The target is AlbB, from Actinomycetes.

Target sequence: MSSGETTTRPVAEELVLLAAYLLSCGRGLLEEPQAYGPLRCLDAGRRVLTLVEQAGLHDERLSAVRARLDDCMCGPMEYRDLPGFLDEVCGSLITALKDSELISASTGHQE

Starting minibinder sequence: SIMKDHLKRIKKMSNEELIKEGLRIKELMKTEEGEEGFILLRQLILINEVLVKRNPKKYAGKLLP

Here is the predicted structure of the unmutated complex.
């Protein structure tokens, strides 16, 4: 059945849904253990990278980071090493940004 | 794994079953700690994701405040 590909929602609509999700997460964290915040941020990052792909930005390194975040959500995550995991995925993302044309140093010639 | 089995189950569940399961998980999260609490949190997050994908206008925020 539906795999989420029956129709492609405009990215702007997906961003509004993501904003609603993030605000709801913030409200929920007021009543949840503080240790849950990092996992909710990780999940939000996963959703952002999914939207980046949906918006048409196809980068192998970003896709690899998104896949690692998916595995964290669906696999046997060892929360005792969450700091190490976050360090690794953040480093991978920063490396992708530095080594690619994902974020231009300038949006044009501005000199 | 527990999370892969959970994902397979929730994709087959009706929206009513998902809400019931999500409410059950929210109640359990009040008293669970450590690794079990993080499993429950991930399970709840995935239920919400399935519901919102199916009908965002109806289920945005349904299992969150």
């Amino acid at each position: 059945m539906s795999s989420g590909e029956t129709t492609t929602r405009p990215v702007a609509e997906e961003l509004v849904l993501l904003a609603a999700y993030l605000l709801s997460c913030g409200r929920g964290l007021l009543e949840e253990p503080q240790a849950y915040g990092p996992l909710r941020c990780l999940d939000a990052g996963r959703r952002v990278l999914t939207l980046v792909e949906q918006a048409g930005l196809h980068d192998e390194r970003l896709s690899a980071v998104r896949a690692r975040l998916d595995d964290c959500m669906c696999g046997p995550m060892e929360y005792r090493d969450l700091p190490g995991f976050l360090d690794e995925v953040c480093g991978s993302l920063i490396t992708a940004l530095k080594d690619s044309e994902l974020i231009s140093a300038s949006t044009g010639h501005q000199e | 794994s527990i999370m892969k089995d959970h994902l397979k189950r929730i994709k087959k569940m009706s929206n009513e079953e998902l809400i019931k399961e999500g409410l059950r998980i929210k109640e359990l999260m009040k008293t669970e700690e450590g690794e079990e609490g993080f499993i429950l949190l991930r399970q709840l997050i995935l239920i919400n994701e399935v519901l919102v994908k199916r009908n965002p206008k109806k289920y945005a925020g349904k299992l969150l405040p």

All structures and binding outcomes here were predicted by computation, and none was measured.

## Mutant 1: R42->Y

For R42->Y, predicted binding was lower than for the starting design, which remained the working design. In binder helix 3, R42 had rested against target L39, M73 and Y79 and hydrogen-bonded to Y79 and the C72 and G75 backbone. Tyrosine gave no reliable complex, perhaps because its rigid ring could not reproduce those bonds.

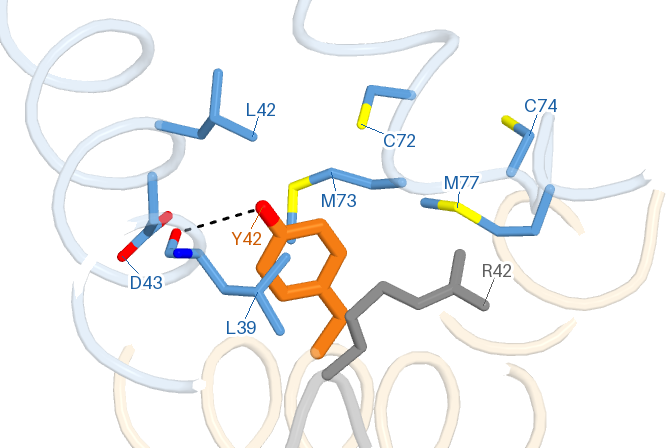
R42->Y near target L39, C72 and M73, with the old side chain gray, the new one orange and target residues blue. In every panel, a dashed line is a polar contact in that particular model; the text counts only contacts that most of the models share.

## Mutant 2: I39->E

The substitution I39->E roughly matched the working design in predicted binding and was not kept. Neither side chain at this helix 3 position held a steady target contact. Nearby, binder E35 gained contacts while F38 lost some.

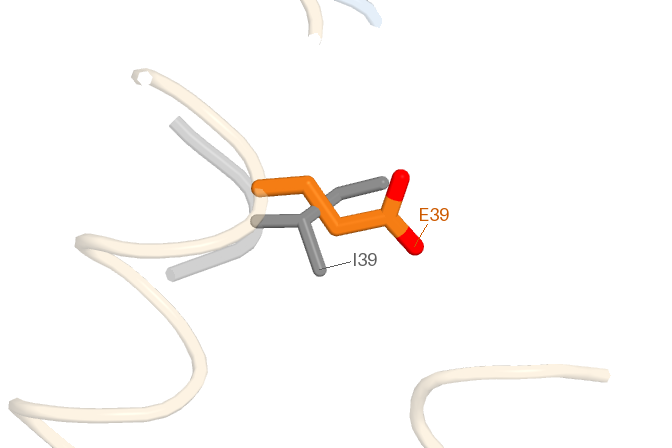
I39->E, with no target residue close enough to draw.

## Mutant 3: E49->D + P65->L

The E49->D + P65->L mutant's modelled binding paralleled that of the working design, which stayed unchanged. The shorter acid in helix 3 traded a salt bridge with target R46 for one with R47. At the binder's C-terminus, proline had lain against target R27 and G28, whereas leucine only grazed the surface.

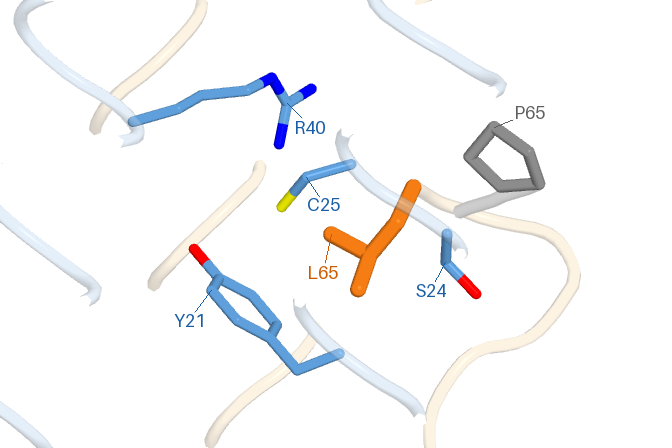
P65->L near target Y21, S24 and C25, with the old binder laid onto the new pose.

## Mutant 4: L41->D + R42->K

For L41->D + R42->K, predicted binding was higher, and this became the working design. In helix 3, D41 retained leucine's contacts with target Y36 and L39 and added a salt bridge to R40. Binder K42 still reached target L39, M73 and the C72 backbone, but not G75 or Y79. The new charge pair plausibly helped, although the two substitutions were not separated.

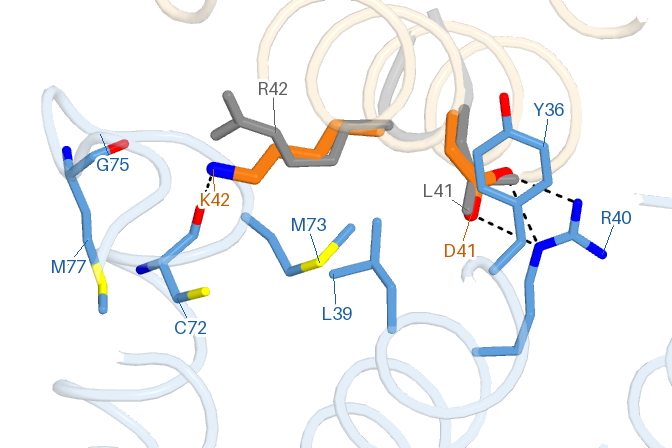
L41->D + R42->K near target Y36, R40, C72 and M73.

## Mutant 5: K42->R + L44->P

The pair K42->R + L44->P underperformed the working design in predicted binding and was dropped. Arginine added a hydrogen bond to the target G75 backbone, while binder position 44 had no lasting contact before or after. Proline lacks a backbone NH and may have disturbed helix 3, though it was not tested alone.

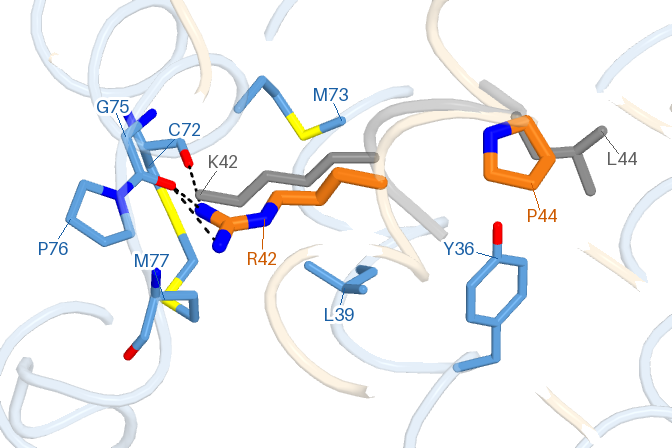
K42->R + L44->P near target L39, C72 and G75.

## Mutant 6: D41->V + K42->F

The D41->V + K42->F mutant's computed binding fell far below the working design's, and it was discarded. No dependable pose emerged. Hydrophobic side chains could supply neither the salt bridge to target R40 nor the hydrogen bond to C72, and either loss may have mattered.

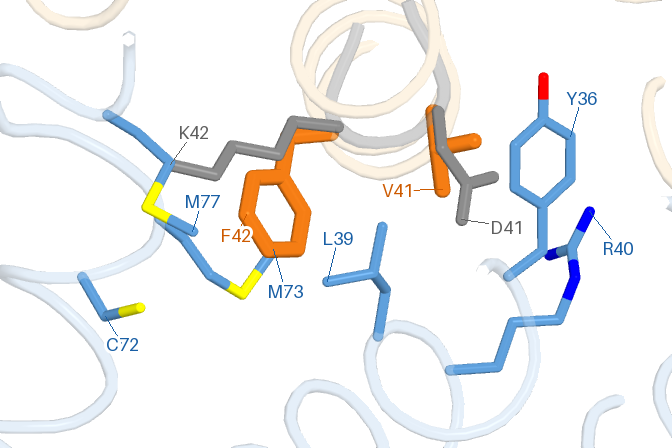
D41->V + K42->F near target R40, C72 and M73.

## Mutant 7: I45->L

For I45->L, predicted binding was about steady, so I45 stayed in helix 3. Both isomers touched target R40, D43 and M73, but leucine exchanged L39 for Y21 and a backbone hydrogen bond to R47. Binder M29 and E32 lost their backbone bonds to target Y36, possibly offsetting those gains.

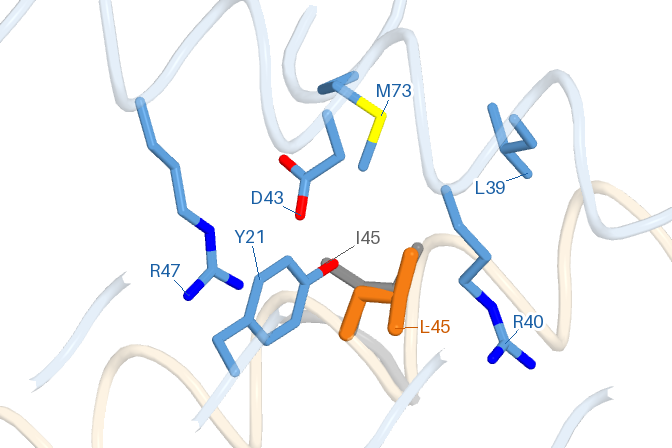
I45->L among target Y21, R40, D43, R47 and M73.

## Mutant 8: K4->V + K42->I

The substitutions K4->V + K42->I greatly underperformed the working design in modelled binding and were not retained. In helix 1, K4 had touched target G75 and P76, but the mutant could not be placed with confidence. Isoleucine's side chain cannot hydrogen-bond to target C72, a possible cause that was not separated from the loss of binder K4.

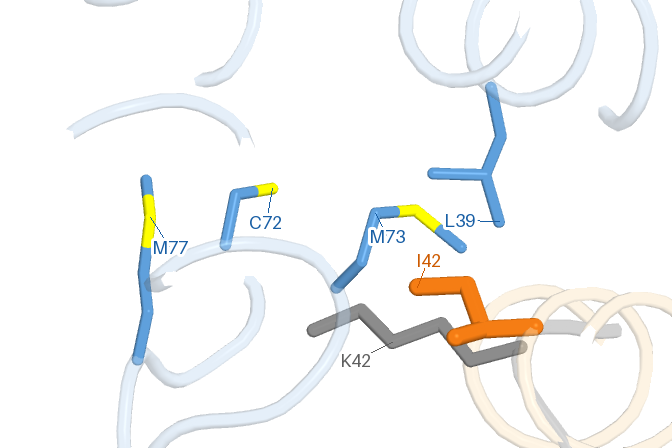
K42->I near target L39, C72 and M73, with the mutant laid onto the earlier design's pose.

## Mutant 9: D41->I + E49->Q

The D41->I + E49->Q mutant's predicted binding trailed the working design's, so both acids stayed. Isoleucine touched target Y36 but lost L39 and the R40 salt bridge. Glutamine replaced the bridge to target R46 with hydrogen bonds to D43 and R46. Together they probably complemented this arginine-rich surface less well.

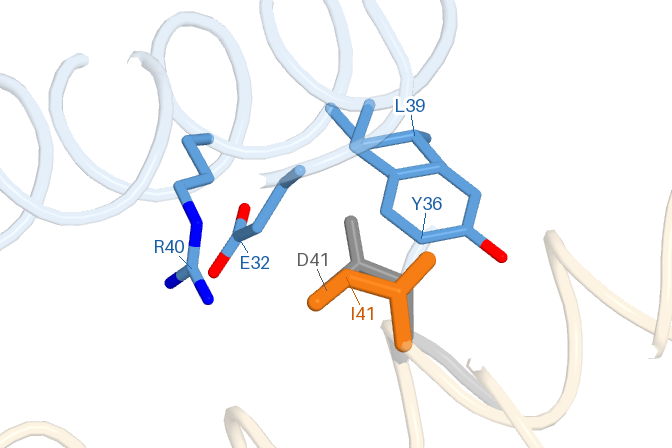
D41->I near target Y36, L39 and R40.

## Mutant 10: N48->Y

For N48->Y, computed binding was essentially unchanged, and the substitution was left out. In helix 3, asparagine had only brushed target Y21 and R47. Tyrosine settled against Y21 while binder L64 lost that same contact, suggesting an even trade.

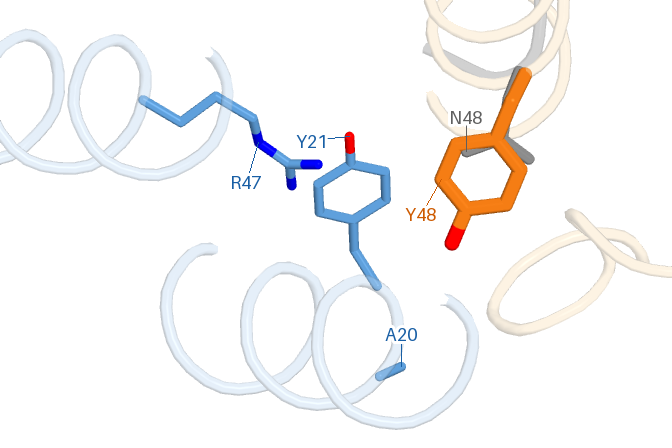
N48->Y near target A20, Y21 and R47.

## Mutant 11: F38->Y + K42->Y

The pair F38->Y + K42->Y fell far short of the working design in predicted binding and was set aside. In helix 3, F38 had nestled against target L39, Y79 and L82, whereas the mutant had no convincing bound arrangement. Tyrosine at binder position 42 had already been unfavorable alone, making it the likelier cause, but the added hydroxyl at 38 may have contributed.

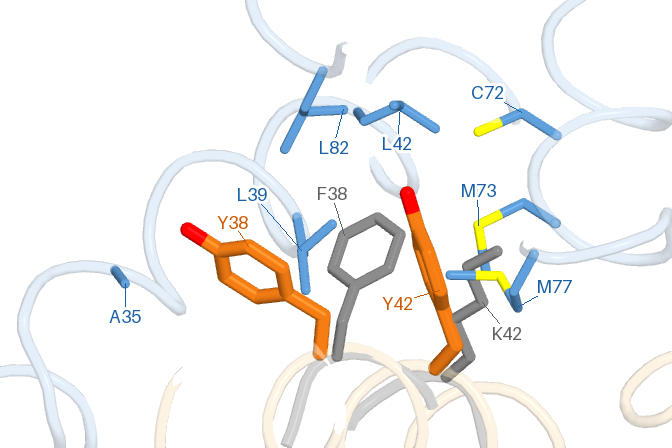
F38->Y + K42->Y near target L39, C72, M73 and L82.

## Mutant 12: K42->R + N48->D

The K42->R + N48->D mutant outperformed the working design in modelled binding and replaced it. Arginine hydrogen-bonded to the target backbone at G75 and M77 as well as C72, and binder E35 gained bonds to the backbone of target Y79 and R80. Binder D48 only skimmed target Y21 and R47, though its charge may have suited R47. Neither substitution could be credited alone.

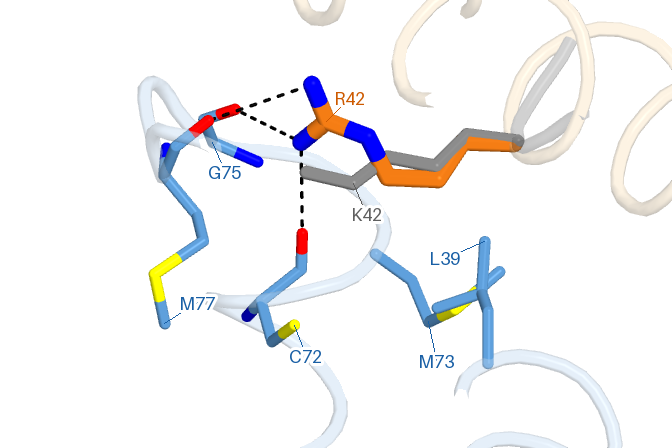
K42->R near target C72, G75 and M77.

## Mutant 13: E35->N + R42->K

For E35->N + R42->K, predicted binding was higher, and both substitutions entered the working design. In helix 3, N35 removed a negative charge beside target E78, keeping contact with E78 and Y79 but losing the R80 bond. Lysine held the same target backbone partners as arginine. Relief of repulsion was therefore a plausible, unisolated explanation.

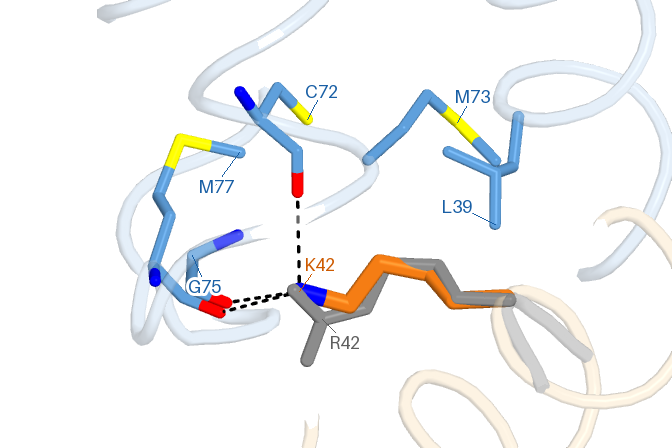
R42->K near target C72, G75 and M77.

## Mutant 14: M3->Y + D41->Y

The substitutions M3->Y + D41->Y underperformed the working design by a wide predicted margin and were dropped. In helix 1, Y3 added target P76 to methionine's contacts with C74 and G75. Binder Y41 hydrogen-bonded to target E32 and R40, but the salt bridge vanished, as did the backbone bonds from binder M29 and E32 to target Y36. The new contacts apparently could not compensate.

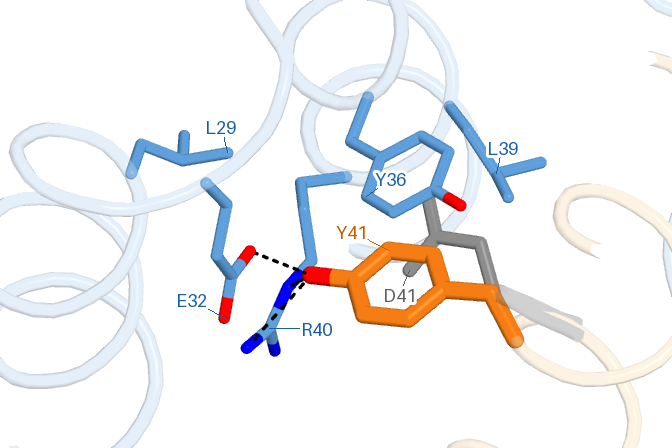
D41->Y near target E32, Y36, L39 and R40.

## Mutant 15: L7->F + D41->F

The L7->F + D41->F mutant's computed binding lagged far behind the working design's, and neither substitution was kept. In helix 1, F7 touched target C74 as leucine had. Binder F41 lay against target Y36, L39 and R40 without a salt bridge, and the backbone bonds to Y36 disappeared again. This recurrence suggested that a ring at 41 fitted poorly.

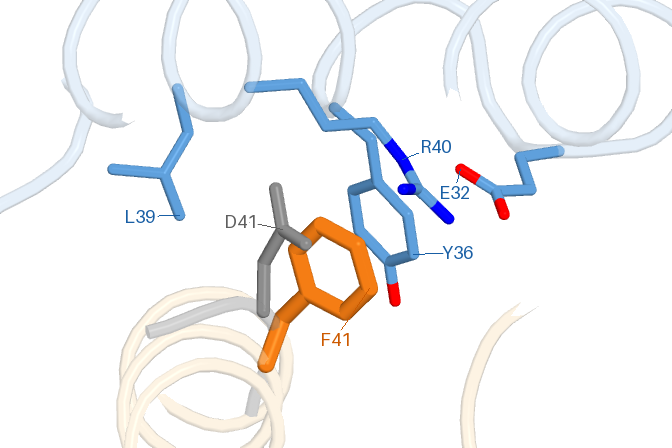
D41->F near target Y36, L39 and R40.

## Mutant 16: E49->D + L64->Y

For E49->D + L64->Y, predicted binding was lower, and the working design stood. Aspartate again moved the salt bridge from target R46 to R47. In the binder's tail, Y64 touched target S24 but lost leucine's Y21 contact and backbone bond to S24. Since E49->D had appeared in a neutral pair, suspicion fell tentatively on tyrosine.

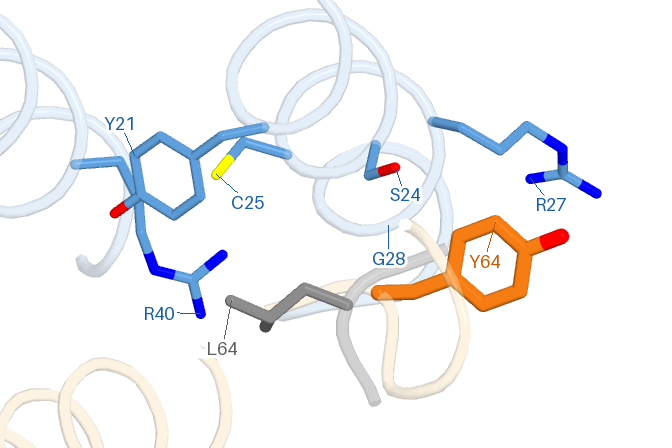
L64->Y near target Y21, S24 and C25.

## Mutant 17: P65->Q

The substitution P65->Q outperformed the working design in predicted binding and was adopted. The terminal proline had made only glancing contact with target S24, R27 and G28, whereas glutamine rested against S24 and R27. Binder L64 gained target C25 and lost its bond to S24. A flexible, polar end may have seated the tail better.

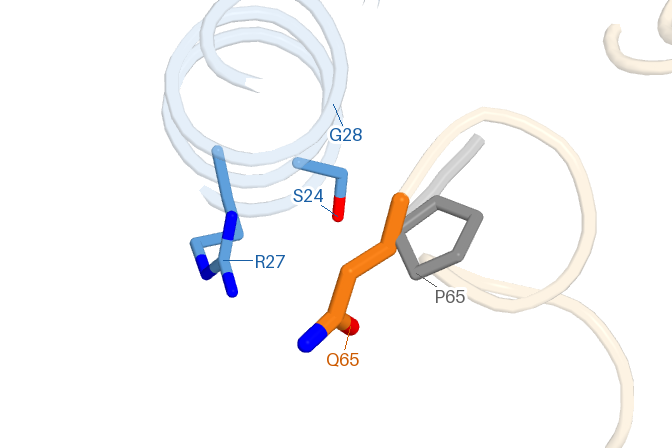
P65->Q near target S24, R27 and G28.

## What AlbB wants from a binder

The best design was mutant 17, predicted to bind far better than the start, with a confidently modelled interface. It carried E35->N + L41->D + R42->K + N48->D + P65->Q.

Final sequence: SIMKDHLKRIKKMSNEELIKEGLRIKELMKTEEGNEGFILDKQLILIDEVLVKRNPKKYAGKLLQ

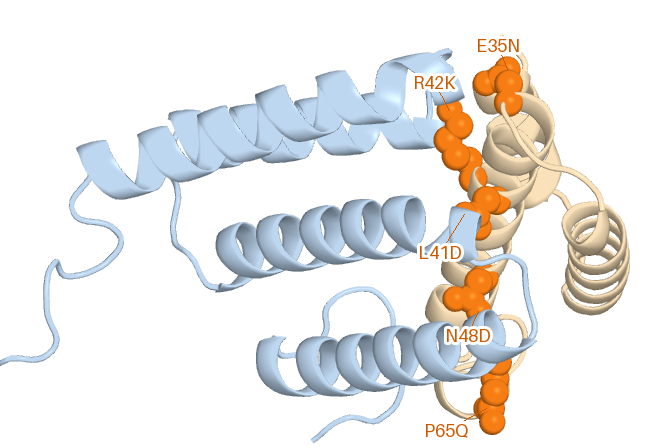
The final complex, with the target pale blue, the binder pale orange and side chains that differ from the start as orange spheres.

The predictions favor an interface centered on binder helix 3, with aspartate at 41 facing target R40 and lysine or arginine at 42 reaching the target backbone at C72, G75 and M77. Around these, hydrophobic binder F38 and I45 covered target L39, M73, Y79 and L82, and binder E49 paired with target R46. Leucine was tolerated at 45. Neutral asparagine at 35 and aspartate at 48 were also favored, though each only as part of a pair.

At the edges, binder M3 and L7 met target C74, and the backbone of binder M29 and E32 bonded to target Y36. For the tail, the predictions favor leucine at 64 against target Y21 and glutamine at 65 beside target S24 and R27.

They argue against aromatic or branched hydrophobic residues at binder positions 41 and 42 and, less certainly, against proline within helix 3 or tyrosine at 64.